The binder covered a surface of the bacterial mRNA interferase MazF2 where strands near the start of the chain ran alongside a later strand, with helices at the margins. This surface offered backbone groups for hydrogen bonding, hydrophobic side chains and charges of both signs.

Target sequence: MTSKSFLIIQANEFNRSKINTVIVAVITSNLALASAPGNVHLGSRSSGLPKESVVNISQLITIDRRFLTERIRPIEPQKMKEVEAGIRLVLAL

Starting nanobody (VHH): QVQLQESGGGSVQAGGSLTLSCAASGYTFSSYAMGWFRQAPGKENEGVAAIDRSGGSTTYADSVKGRFTISRDNAKDTVYLRMNSLKPEDTAIYYCASSPDVERGVIYRTYWGQGTQVTVSS

Residues are numbered sequentially along each chain, not by an antibody scheme. Every structure and outcome here was computed, and none was measured.

The nanobody's CDR3 loop made most of the contacts. Its residues 105 to 110 lay between two target segments, Lys4 to Ile8 and Thr69 to Ile75, forming backbone hydrogen bonds with both. Each trial was compared with the best design up to that point, called the parent sequence.

## Trial 1: Thr110His

The complex bearing Thr110His was predicted to be about as tight as that of the parent sequence. Histidine kept threonine's hydrogen bonds to the backbone of target Lys4 and Phe67. It gave up packing against Lys4, Phe6 and Leu68 but added a hydrogen bond to Thr69, perhaps an even exchange. Threonine was retained.

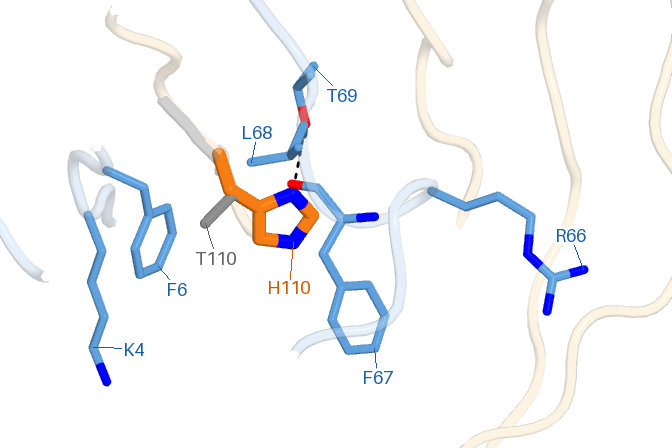
Thr110His near target Lys4, Phe6, Phe67 and Thr69, with the old side chain gray, the new one orange and target residues blue. Dashes in these pictures mark polar contacts in a single prediction; some don't hold up in repeat predictions, and the text doesn't count them.

## Trial 2: Pro100Gln

With Pro100Gln introduced, the computed verdict for binding was no change. Proline had rested against target Leu68 and Thr69. Glutamine left Leu68 and donated a hydrogen bond to the Thr69 backbone, while the binder's Ser98 lost its own bond to that backbone. One bond seemed simply to replace another, and proline stayed.

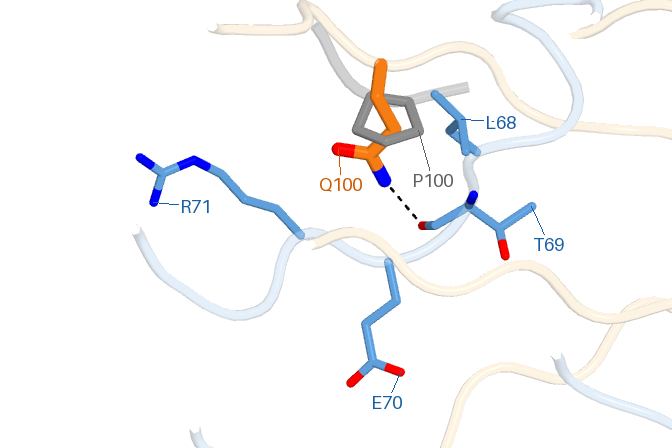
Pro100Gln beside target Leu68, Thr69, Glu70 and Arg71.

## Trial 3: Arg104Lys and Thr110Ser

The predicted outcome of Arg104Lys with Thr110Ser was no real change in binding. Lysine preserved arginine's salt bridge to target Glu84 but not its hydrogen bond to the Ile9 backbone. Serine kept the bonds to target Lys4 and Phe67, though its packing shrank to Phe6 alone. These conservative mutations appeared tolerated but were not kept.

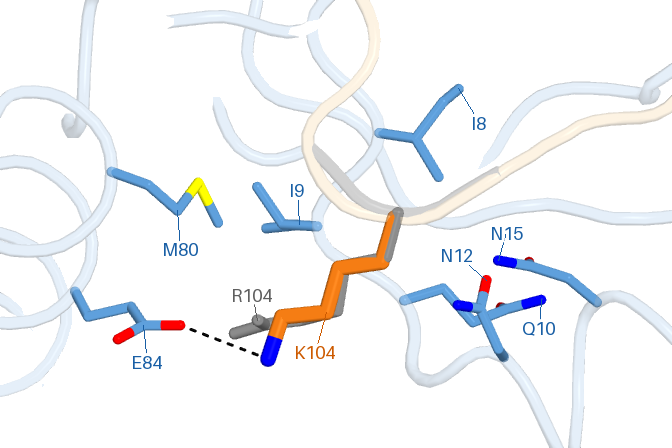
Arg104Lys among target Ile9, Gln10, Asn12, Met80 and Glu84.

## Trial 4: Arg104Glu

The complex bearing Arg104Glu was predicted to be tighter than the parent's. Glutamate kept the contact with target Gln10 and the backbone hydrogen bond to Asn12. Yet it lost Ile9 and Met80, and the salt bridge to Glu84 became a close approach of like charges. Elsewhere, binder Trp112 met target Thr69 but lost a backbone bond to Thr2. The contacts did not explain the gain. This variant became the parent sequence.

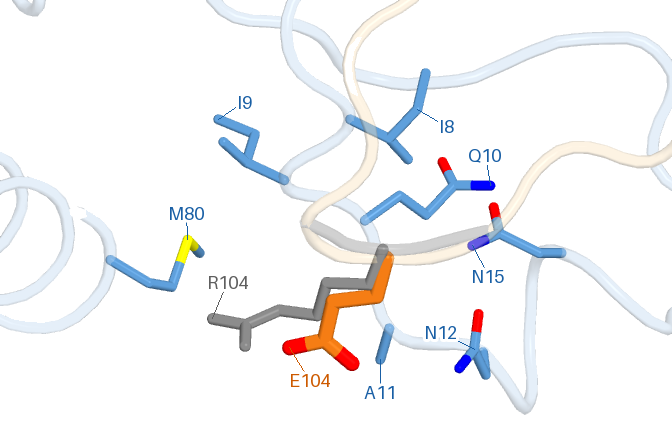
Arg104Glu near target Ile9, Gln10, Asn12 and Met80.

## Trial 5: Gly105Ala and Ile107Leu

When Gly105Ala and Ile107Leu were introduced, the modelled verdict was impairment. Both positions kept their backbone bonds, and alanine added contact with target Met80. Ile107 had occupied a largely hydrophobic pocket formed by target Ile27, Ser47, Leu49, Ile72 and Ile75. Leucine reached Leu7 and Leu42 but lost Ile75. Its different branching may have fitted less well, although the two mutations could not be separated. Both were discarded.

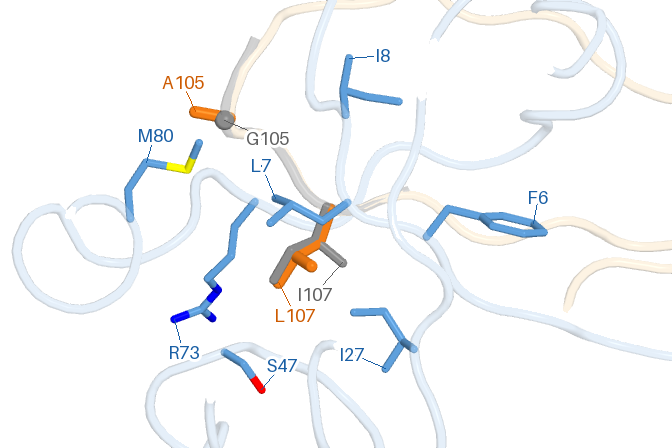
Ile107Leu and Gly105Ala with target Leu7, Ile27, Ser47, Arg73 and Met80.

## Trial 6: Glu104Asp

The expected outcome of Glu104Asp was essentially unchanged binding. The shorter acid kept the contacts with target Gln10 and Asn12, touched Ala11, and no longer sat close to Glu84. Relieving that like-charge approach brought no benefit, suggesting that it had cost little. Glutamate remained.

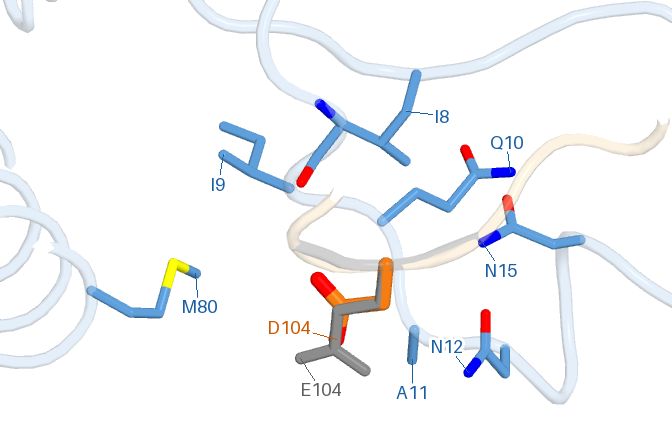
Glu104Asp beside target Gln10, Ala11 and Asn12.

## Trial 7: Ile107Trp and Arg109Asp

The complex bearing Ile107Trp and Arg109Asp was predicted to be far looser than the parent's. The binder could not be placed reliably, so its new contacts were unknown. Tryptophan may have been too large for the isoleucine pocket, and aspartate put a negative charge where arginine had paired with target Glu70. Either could have been responsible, and neither was kept.

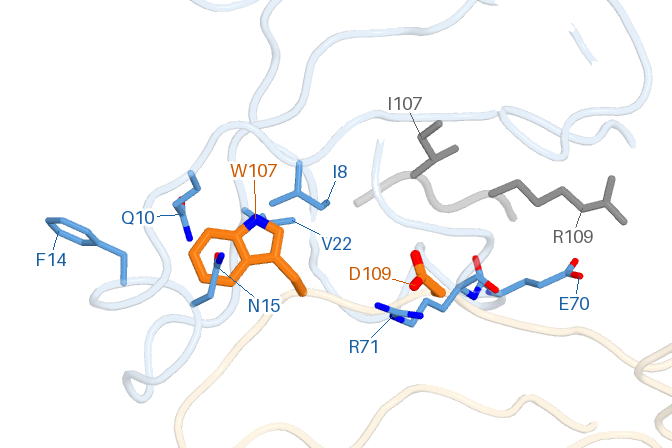
Ile107Trp and Arg109Asp, laid onto the parent's pose, with target Ile8, Val22, Glu70 and Arg71.

## Trial 8: Val102Pro and Gly105Arg

With Val102Pro and Gly105Arg in place, the computed verdict was improvement. Proline kept valine's contacts with target Asn15 and Arg65, lost Leu68, and may have stiffened the loop. Arginine preserved glycine's backbone bonds to target Ile8 and Ile75 while lying against Met80 and forming a salt bridge with Glu84. Position 105 thus reached two partners once held by the binder's Arg104. This was a plausible source of the gain, though neither mutation was tested alone. Both entered the parent sequence.

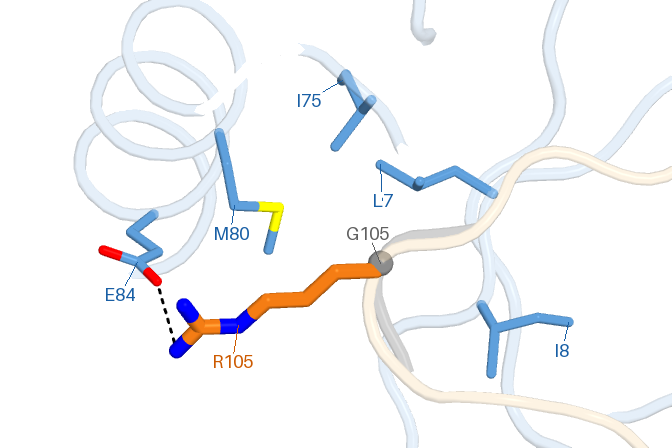
Gly105Arg with target Ile8, Ile75, Met80 and Glu84.

## Trial 9: Ser98Val and Tyr108Phe

The predicted outcome of Ser98Val with Tyr108Phe was a loss of binding. Valine lacked the hydroxyl through which serine had bonded to the backbone of target Thr69, and only grazed the surface. Phenylalanine retained tyrosine's contacts with target Phe6, Ile8, Leu68 and Arg71 and added Glu70. The missing hydrogen bond was the more visible defect, but either lost hydroxyl could have mattered. The parent was retained.

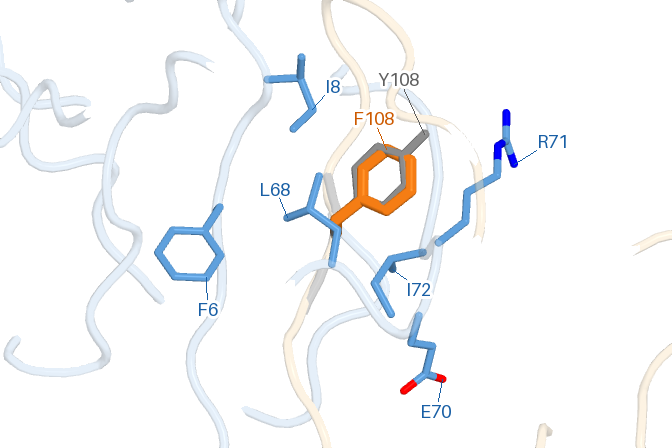
Tyr108Phe among target Phe6, Ile8, Leu68, Glu70 and Arg71.

## Trial 10: Ile107Met and Thr110Trp

The complex bearing Ile107Met and Thr110Trp was modelled as much looser than the parent's. Methionine stayed in the pocket, gaining packing with target Leu7 and Arg73 but losing Leu49. Tryptophan lay against target Lys4, Phe6 and Phe67 but gave up threonine's hydrogen bonds to Ser3 and the Phe67 backbone. A flexible chain in the pocket or a bulky ring beside the paired backbones might have been costly. Both mutations were dropped.

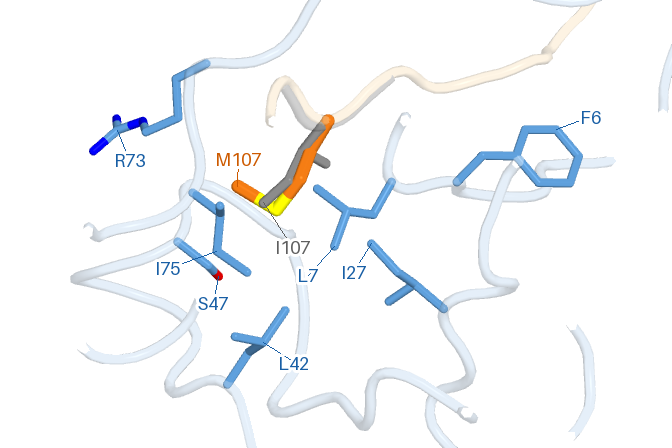
Ile107Met among target Leu7, Ile27, Ser47, Arg73 and Ile75.

## Trial 11: Tyr108His and Arg109Ile

When Tyr108His and Arg109Ile were introduced, the predicted verdict was severe impairment, and no dependable bound arrangement emerged. Tyrosine had covered target Ile8, Leu68 and Arg71, which a smaller, more polar ring might do less well. Isoleucine could not reproduce arginine's salt bridge to target Glu70. The parent sequence was unchanged.

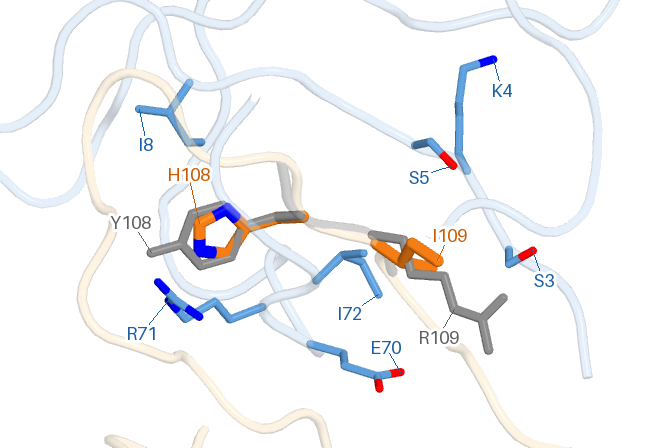
Arg109Ile and Tyr108His near target Ser5, Ile8, Glu70, Arg71 and Ile72.

## Trial 12: Ser99Ile and Glu103Asp

The computed outcome of Ser99Ile with Glu103Asp was a large gain in binding. Serine had only brushed the target, whereas isoleucine settled against Arg66, whose long side chain offers some nonpolar surface. Aspartate kept glutamate's salt bridge to target Arg71 and added a hydrogen bond to Asn12, so one short side chain engaged two partners. Both changes could have contributed, and both were carried forward.

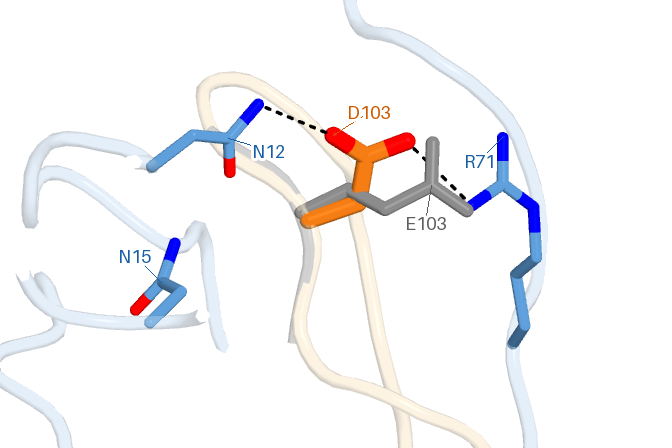
Glu103Asp with target Asn12, Asn15 and Arg71.

## Trial 13: Pro102Leu and Glu104Tyr

The complex bearing Pro102Leu and Glu104Tyr was expected to be far looser than the parent's. Leucine extended proline's contacts to target Ile8, Arg16, Val22 and Leu68. Tyrosine reached target Ile9 and Met80 and hydrogen-bonded to Glu84, but held Asn12 less fully than glutamate had. Meanwhile, binder Arg105 lost its salt bridge to Glu84, and binder Asp103 lost its bond to Asn12 while pairing with Arg16. The larger residues may have disturbed a better polar network, and they were not kept.

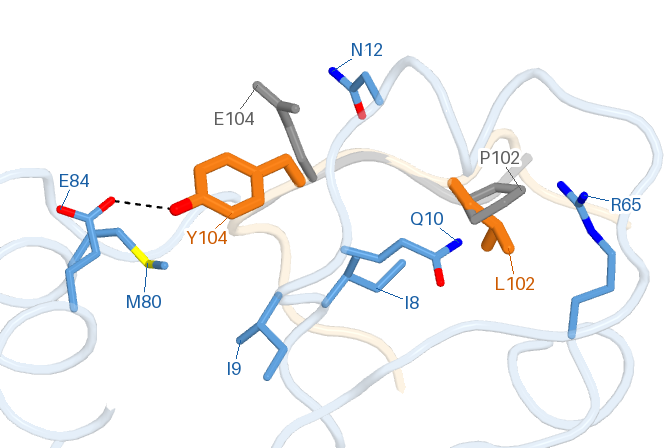
Glu104Tyr and Pro102Leu near target Ile8, Ile9, Asn12, Arg65, Met80 and Glu84.

## Trial 14: Pro100Thr and Tyr108Lys

With Pro100Thr and Tyr108Lys introduced, the modelled verdict was marked impairment, and the binder's position was uncertain. In the parent, proline lay along target Leu68 to Arg71. Lysine replaced the aromatic ring at 108 with a positive charge near target Arg71. Since position 100 had earlier tolerated glutamine, lysine was the likelier cause, though this was not isolated. Neither was retained.

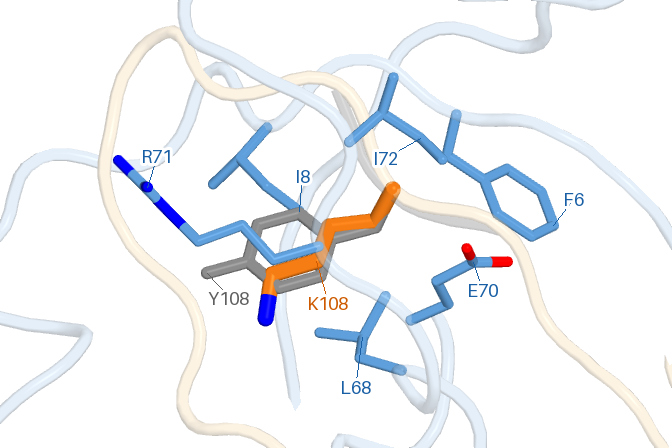
Tyr108Lys beside target Phe6, Ile8, Leu68 and Arg71.

## Trial 15: Asp103Asn and Val106Ala

The predicted outcome of Asp103Asn with Val106Ala was a large loss of binding, with no trustworthy model of the complex. Asparagine removed the charge that had paired with target Arg71. Alanine trimmed a side chain that had rested on target Arg71, Arg73 and Pro74. Together they may have weakened two holds on the same arginine. Both were set aside.

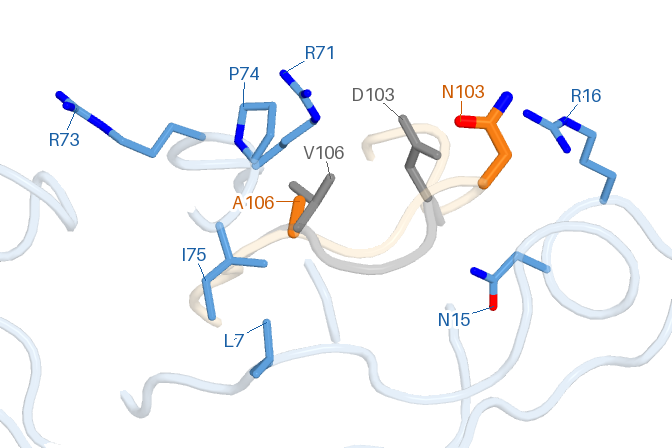
Val106Ala and Asp103Asn near target Asn15, Arg71, Arg73 and Pro74.

## Trial 16: Arg105Val and Arg109Asp

The complex bearing Arg105Val and Arg109Asp was predicted to be far looser than the parent's, and its geometry was unresolved. The mutations removed the arginines that had paired with target Glu84 and Glu70, respectively. Aspartate would presumably also repel Glu70. The parent kept both arginines.

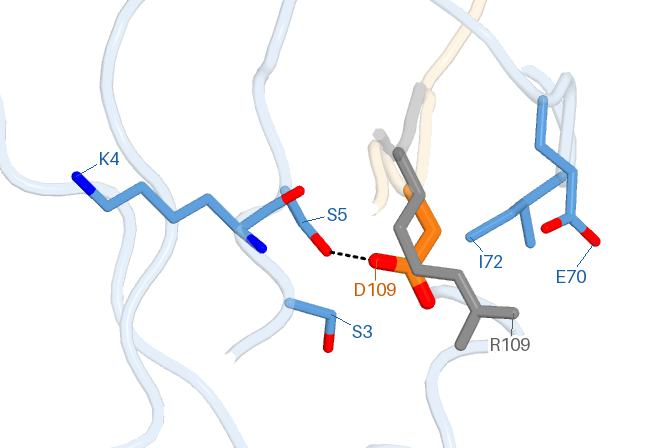
Arg109Asp near target Ser5, Glu70 and Ile72.

## Trial 17: Ser98Pro and Tyr108Lys

When Ser98Pro and Tyr108Lys were introduced, the computed verdict was severe impairment, again without a reliable binding mode. Ser98 made only marginal contact with target Thr69 in this parent, but proline could have distorted the base of the loop. Lysine again removed the ring that covered target Ile8 and Leu68. Its presence in two such losses cast suspicion on it without proving the case. Neither mutation was kept.

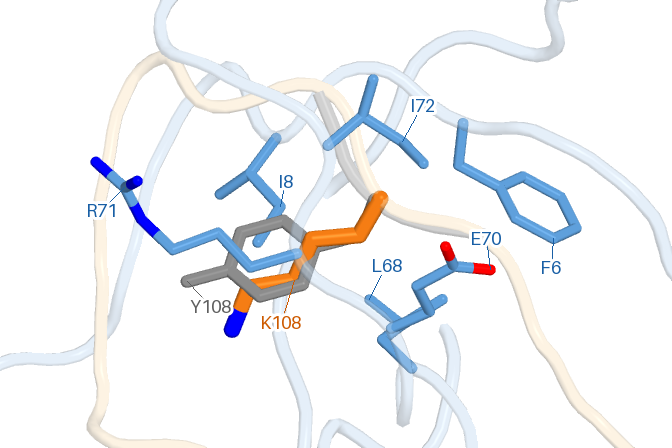
Tyr108Lys with target Ile8, Leu68, Glu70 and Arg71.

## What the target favored

The best design came from trial 12 and carried Ser99Ile, Val102Pro, Glu103Asp, Arg104Glu and Gly105Arg. It was predicted to bind far better than the starting nanobody, through a confidently modelled interface.

Final sequence: QVQLQESGGGSVQAGGSLTLSCAASGYTFSSYAMGWFRQAPGKENEGVAAIDRSGGSTTYADSVKGRFTISRDNAKDTVYLRMNSLKPEDTAIYYCASIPDPDERVIYRTYWGQGTQVTVSS

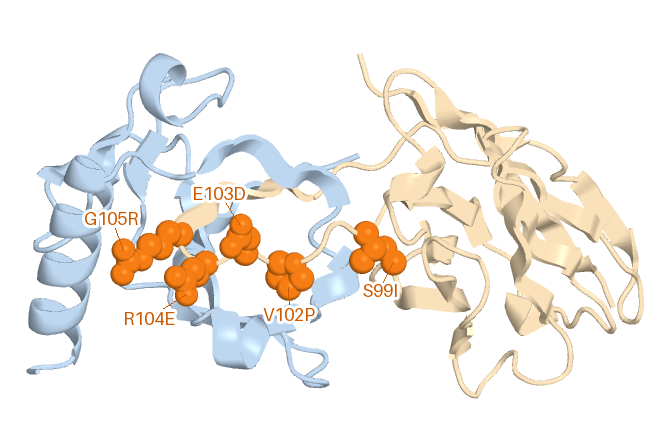
The final complex, with the target pale blue, the binder pale orange and side chains that differ from the start shown as orange spheres.

The predictions favored a CDR3 whose residues 105 to 110 paired with the target's backbone. Along that stretch they favored valine at 106 against target Arg71 to Pro74, isoleucine at 107 in the hydrophobic pocket, and tyrosine at 108 over Ile8 and Leu68. Three charge pairs accompanied this core: binder Asp103 with target Arg71, binder Arg105 with target Glu84, and binder Arg109 with target Glu70. The best design also placed isoleucine at 99 against target Arg66, proline at 102 by Asn15 and Arg65, and an acid at 104 beside Asn12. Position 100 tolerated glutamine, and 110 tolerated serine or histidine.

The predictions argued against reshaping Ile107, replacing Tyr108, removing the paired charges, or adding large side chains at 102, 104 or 110. Each warning rested on double mutations, so the share of any one residue remained uncertain. Touching more of the target was not enough, and the favored side chains were those that left the backbone pairing and charge pairs intact.